# Designing a minibinder against a peptidase M56 domain protein

The target is a peptidase M56 domain-containing protein from Candidatus Roizmanbacteria, and the sequence used here may be a single domain of it.

Target sequence: MKLTTNIKPKIGLWKFLPKIISTKTAQCIYPFIFLPEDIYKDLISLTPKPESVAVLLHEKVHLERQKRKGIILWIILYIISPKFRLNEELLAFKEQIKYLKKLNLTLDLELRAKRLSSWLYLWCISYKKALLELKKL

The binder, an 87-residue miniprotein, starts as: MAGGLAALSELETGSAMEPEVLAFVEILELATAILKAYLAKKAGEAYRRGDYKRYRGYADFYDETDAYLDRVRELRRRVRREARRRQ

Predicted starting complex, target first:
């Protein structure tokens, strides 16, 4: 598919970060979306996987909300407020799940619950509570 | 949430010296510095309550964030130097 120029692969100095961050996660910092290289390459291919499109849709939720709230305030709240962080991620996962459901596909909720309860999301919620919230989506 | 390394690659090609890239690198530095401060606070809280497993999680992440902040600051200096050359 064709991507707008603000969508970037995680190359260069991204490789100085832990491999989970540099190769397995996407980030949005308005106006840019940064994708793992394999997801980026899949999206520019002739037949992108639905899972890669879902990741892009997830980051586009962050992009729009960062634009509306302002990137500086959004970043501050995301870092210091576990409730804000969780809500922002649940909104993004909801769009991801909505897209996959239209294709009779599912998101791996246990993986996302593990990540939300890990250092990657600053332990914003316990695993069990995260899984319950994700199942409501 | 650590971003900005792709911006350095674009700057090194010379064609990516747009105002958005400079502003982005400054935002990235700010975000990383806030995260570092937050992790230090959370590590101290965990240590005082005796939660040493969580303390080590926060402390390890603090160390990585601190090292990354050094890299981001280096990137910002290169961005500013390159911007001056093109003016």
């Amino acid at each position: 598919m064709k991507l707008t120029t603000n969508i970037k692969p995680k190359i260069g100095l991204w490789k100085f970060l832990p491999k989970i961050i540099s190769t397995k996660t996407a980030q949005c910092i308005y106006p840019f979306i940064f994708l793992p290289e394999d997801i980026y390459k899949d999206l520019i291919s002739l037949t992108p996987k639905p899972e890669s499109v879902a990741v892009l849709l997830h980051e586009k939720v962050h992009l729009e909300r960062q634009k509306r709230k302002g990137i500086i305030l959004w970043i501050i709240l995301y870092i210091i407020s576990p409730k804000f962080r969780l809500n922002e991620e649940l909104l993004a996962f909801k769009e991801q799940i909505k897209y996959l459901k239209k294709l009779n596909l599912t998101l791996d909720l246990e993986l996302r619950a593990k990540r939300l309860s890990s250092w990657l999301y600053l332990w914003c919620i316990s695993y069990k509570k995260a899984l319950l919230e994700l199942k409501k989506l | 949430m650590a971003g900005g390394l792709a911006a350095l690659s674009e700057l090194e090609t010379g064609s990516a010296m747009e105002p958005e890239v400079l502003a982005f690198v400054e935002i990235l530095e700010l975000a990383t510095a806030i995260l570092k401060a937050y992790l230090a606070k959370k590590a101290g809280e965990a240590y005082r309550r005796g939660d040493y497993k969580r303390y080590r999680g926060y402390a390890d992440f603090y160390d990585e964030t601190d090292a990354y902040l050094d890299r981001v600051r280096e990137l910002r200096r290169r961005v500013r130097r390159e911007a001056r050359r093109r003016q």

The site on the target is mostly hydrophobic. It includes a helical stretch rich in isoleucine (I71 to I80), a loop carrying W119, L122 and W123, a segment from L13 to P18, and strand residues I29, F32 and F34. The binder meets it with three helices. All structures here are predicted, and every effect reported comes from a model's assessment of the interface, with nothing measured. Replacements always refer to the binder, and each variant is made from, and compared with, the best design so far.

1. E64V is expected to enhance affinity. Position 64, in the binder's third helix, lies against target P18 as either glutamate or valine. A small nonpolar side chain probably suits the proline ring better than a charged one. Binder L5 also gains contact with target G12, and binder Y68 with target L13. E64V is carried forward.

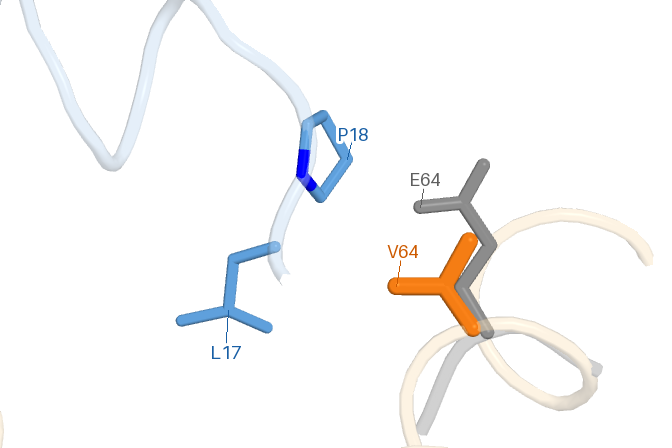
E64V beside target L17 and P18, with the old side chain in gray, the new one in orange and target residues in blue. Dashes in these pictures mark polar contacts in a single prediction; the discussion ignores those that don't recur across predictions.

2. With G4A, computed binding goes down sharply. The glycine, in the binder's opening loop, grazes target L13, whereas the alanine grazes target I29. The binder shifts, losing both contacts gained with E64V. Glycine may permit a backbone shape that alanine disfavors.

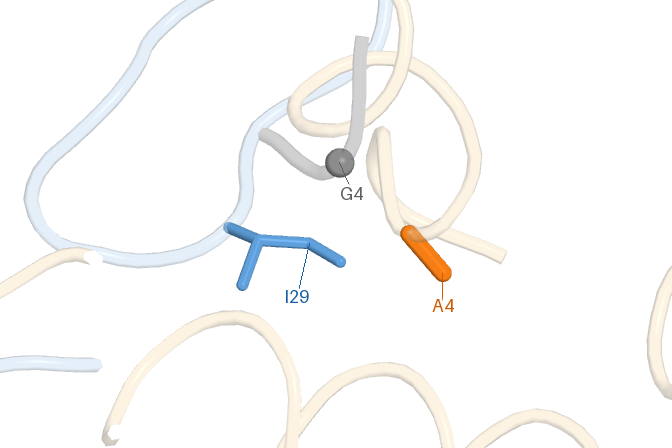
G4A near target I29, with the old binder laid onto the new pose.

3. Y38I+R54N is far less likely to bind, by the model. Binder Y38, in the second helix, normally covers target I79, I80 and L122, while R54, in the third, rests on target W123. The model cannot place this variant with confidence. Isoleucine lacks tyrosine's broad ring and asparagine lacks arginine's reach, so either could be responsible.

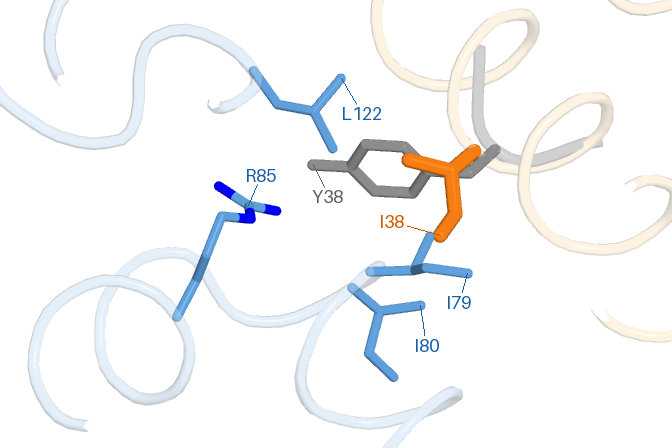
Y38I with target I79, I80, R85 and L122, the variant laid onto the earlier design's pose.

4. I34S is predicted to be very harmful. The isoleucine, in the binder's second helix, sits against target I79, and with serine there is no reliable binding position. A short polar side chain presumably leaves a gap in this greasy contact.

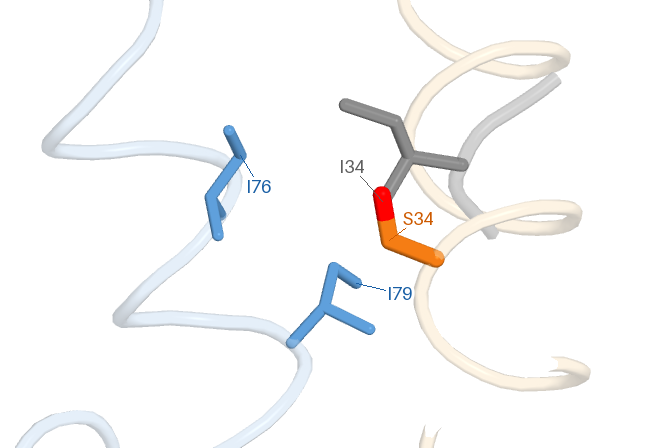
I34S beside target I76 and I79.

5. F61R is expected to be a much weaker binder. The phenylalanine, in the third helix, lies against target W119 and L122. With arginine, the placement of the binder becomes uncertain. Trading a flat hydrophobic ring for a flexible, charged chain is probably costly against these nonpolar neighbors.

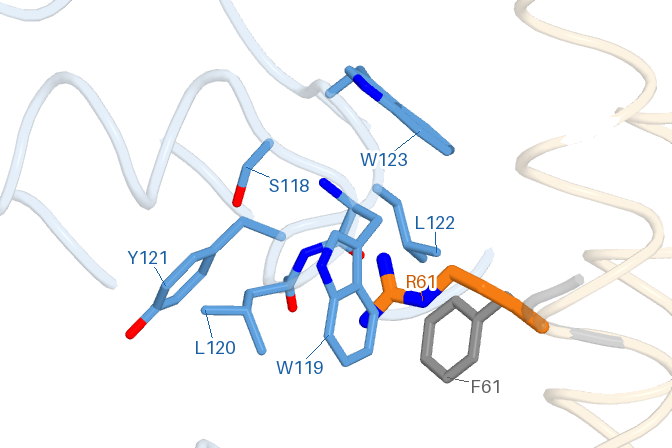
F61R beside the target stretch from S118 to W123, the variant laid onto the earlier design's pose.

6. A31L greatly reduces expected affinity. The alanine, in the second helix, touches target I75, and the leucine variant yields no trustworthy complex. Although leucine is hydrophobic, the helices may sit too close together here to make room for it.

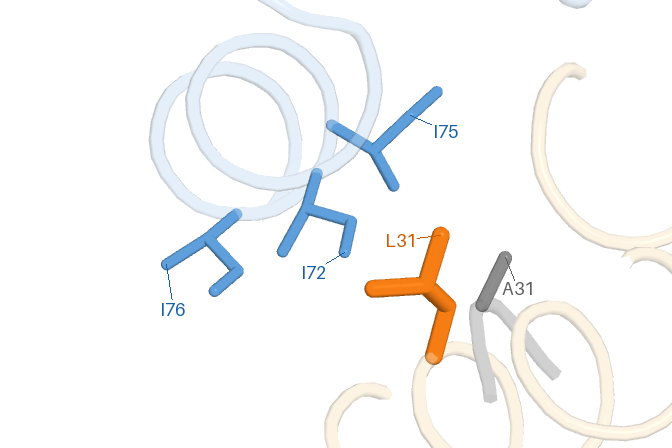
A31L facing target I72, I75 and I76.

7. A6M leaves computed binding about the same. The alanine, in the first helix, touches target K8, while methionine finds no lasting partner. Binder L5 also loses target G12, which suggests that neither contact matters much. The best design so far keeps its alanine.

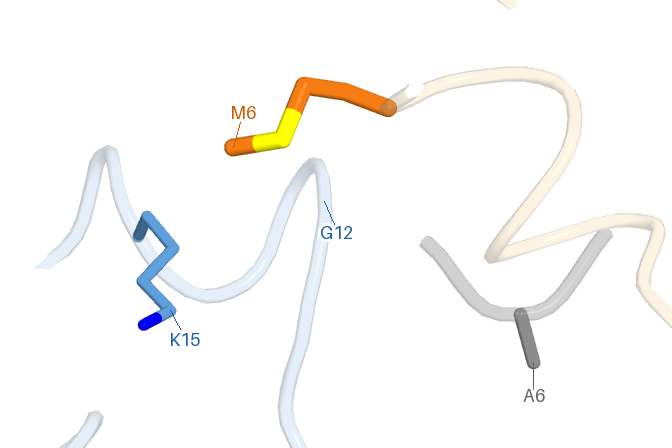
A6M near target G12 and K15, with the old binder laid onto the new pose.

8. For Y38L+R54M, computed binding falls steeply. As with the earlier pair at these positions, the model finds no dependable arrangement to replace binder Y38 on target I79, I80 and L122 and binder R54 on target W123. Both new side chains are nonpolar, so greasiness alone seems insufficient. The tyrosine, the arginine or both may be needed.

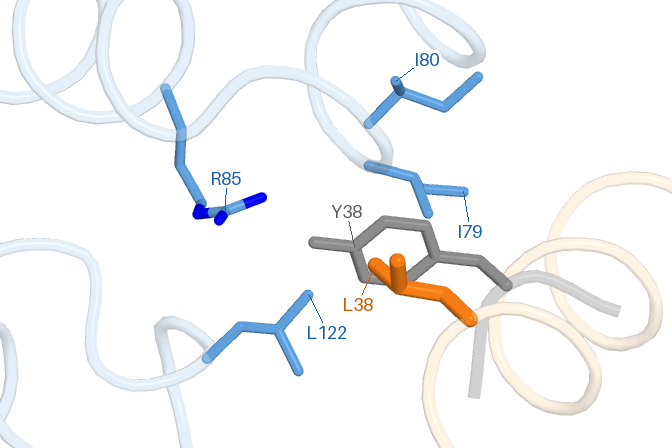
Y38L with target I79, I80, R85 and L122.

9. E20D is predicted to be harmless, though no help. Neither acid holds a consistent contact with the target from this second-helix position. The binder shifts, and its L5 and L30 lose target G12 and I72 respectively, at little apparent cost. The replacement is not kept.

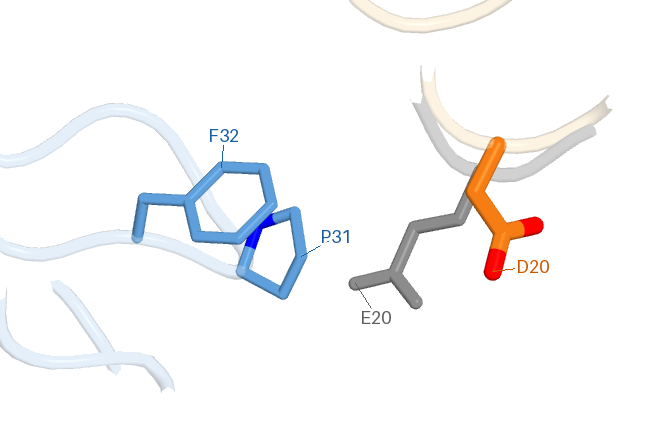
E20D near target P31 and F32.

10. G4A+A59L is less likely to bind, by the model. Binder position 4 gives up its light touch on target L13, and binder L5 loses target G12. Position 59, in the third helix, has no regular target partner before or after. G4A is the likelier cause, given its effect alone, but the contacts do not explain why the drop is smaller here.

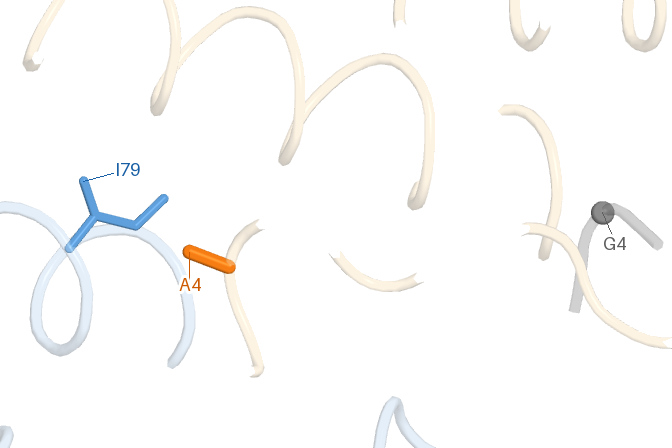
G4A with target I79, the old binder laid onto the new pose.

11. I27T+Y58L is expected to reduce affinity substantially. Binder position 27, in the second helix, still meets target I71, and position 58, in the third, still meets target W123. Keeping a partner need not mean keeping a good fit: threonine is smaller and more polar than isoleucine, and leucine offers tryptophan no aromatic face. Their separate effects are unknown.

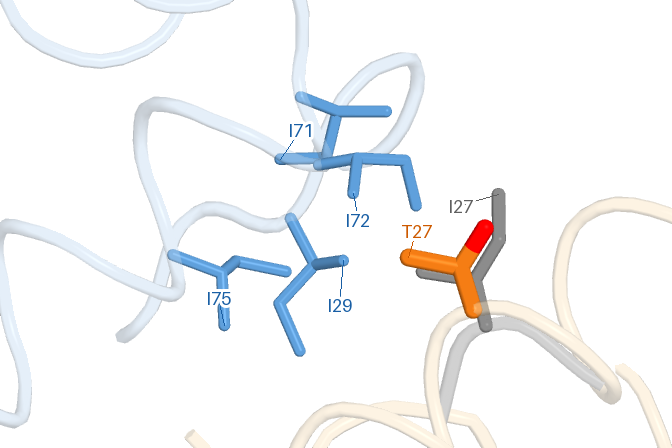
I27T among target I29, I71, I72 and I75.

12. L39I is expected to be a weaker binder. Both side chains only brush target L122 from the second helix, and the loss of binder L5's contact with target G12 also occurs in harmless variants. The contacts therefore explain little, although isoleucine, which branches close to the backbone, may fit the helix less well.

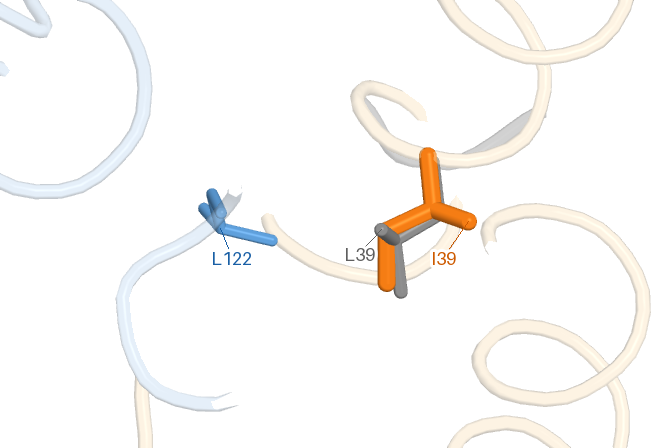
L39I near target L122.

13. F61W makes computed binding go down a long way. Tryptophan keeps the contact with target W119, adds a hydrogen bond to that residue's backbone and reaches target I21. However, it loses target L122, and binder L5 loses target G12. Together with F61R, this suggests that phenylalanine's fit against both W119 and L122 is worth more than extra bulk or a polar bond.

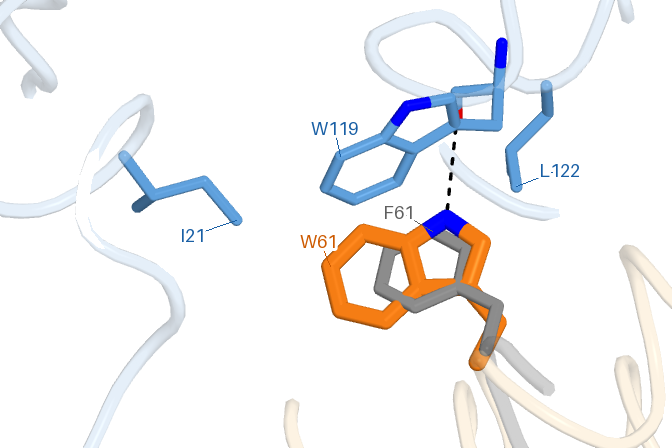
F61W among target I21, W119 and L122.

14. L5A+L30F is predicted to be helpful. In the binder's first helix, A5 retains target G12, L13 and W14 but lets go of I11. In the second, L30 touches only target I72, whereas F30 spreads across I72, I75 and I76. Wider coverage of the isoleucines is a plausible source of the gain, but neither replacement is tested alone. Both join E64V in the best design so far.

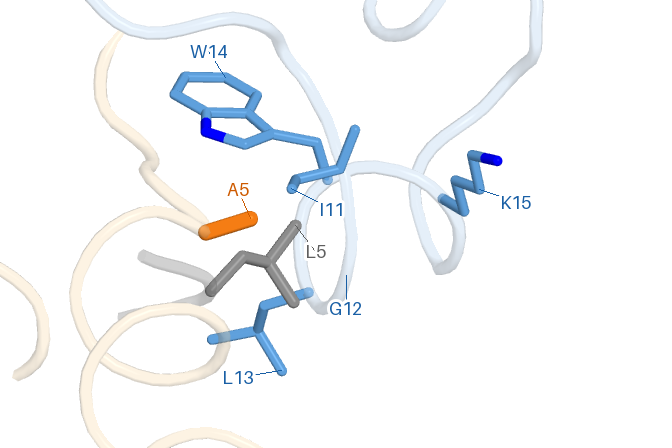
L5A beside target I11, G12, L13, W14 and K15.

15. G3K makes no real difference to expected affinity. The glycine, in the opening loop, lightly touches target W14, Q27, I29 and F34, while the lysine just reaches target Y40. Binder A5 loses target L13. This position appears more tolerant than its neighbor G4, but the lysine is not carried forward.

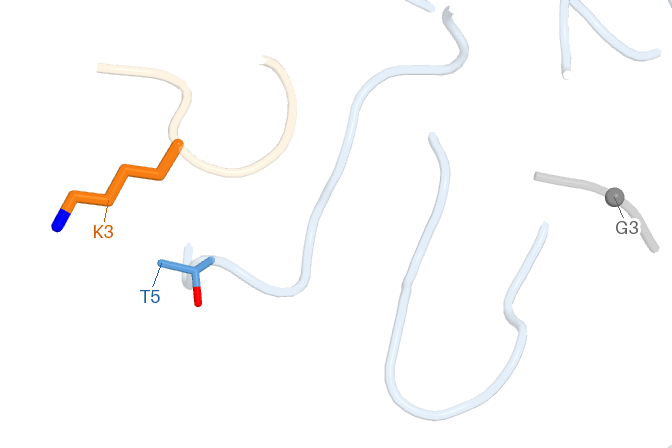
G3K near target T5, with the old binder laid onto the new pose.

16. Y68L is much less likely to bind, by the model. The tyrosine, in the third helix, spans target L13, F16 and L17. With leucine, the model cannot settle on a binding position, probably because the smaller side chain cannot bridge this patch as a ring does.

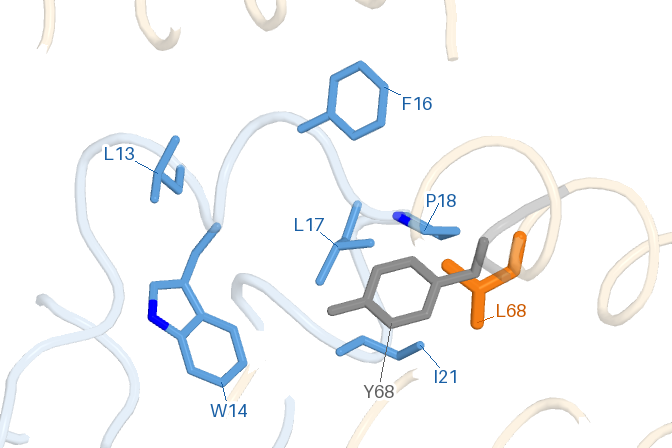
Y68L beside target L13, W14, F16, L17, P18 and I21.

The best design overall is variant 14, which differs from the start by L5A+L30F+E64V. It is expected to be a much stronger binder than the starting design, and its interface is predicted with confidence.

Final sequence: MAGGAAALSELETGSAMEPEVLAFVEILEFATAILKAYLAKKAGEAYRRGDYKRYRGYADFYDVTDAYLDRVRELRRRVRREARRRQ

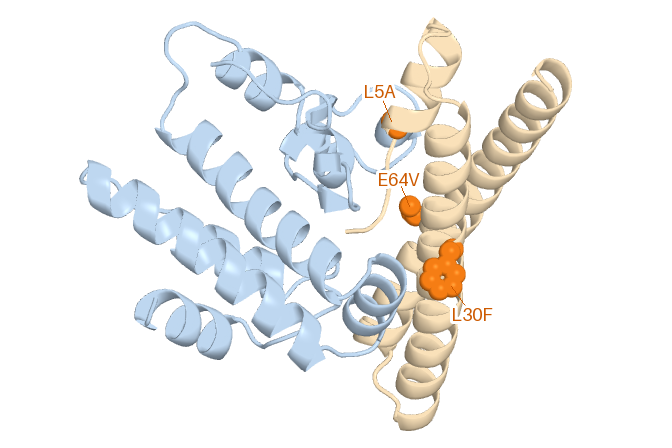
The whole final complex, with the target in pale blue, the binder in pale orange and the side chains that differ from the start as orange spheres.

## What this target wants from a binder

The predictions favor hydrophobic side chains sized to each part of the site. Along the target's isoleucine-rich helix, they favor a small residue at binder position 31 and isoleucine at 34. Phenylalanine at 30 also appears to suit this surface, though it is tested only alongside alanine at 5.

On the binder's third helix, the model prefers phenylalanine at 61 against target W119 and L122, valine over glutamate at 64 against target P18, and tyrosine at 68 across target L13, F16 and L17. Binder I27, Y38, R54 and Y58 are worth keeping too, although the evidence for them comes only from paired replacements.

The predictions argue against bulk at binder position 31, a small polar residue at 34, a charge or a larger ring at 61, and loss of the ring at 68. They also favor leaving binder G4 and L39 alone, despite their faint contacts. Binder positions 3, 6 and 20 tolerate the replacements tried, with no predicted gain.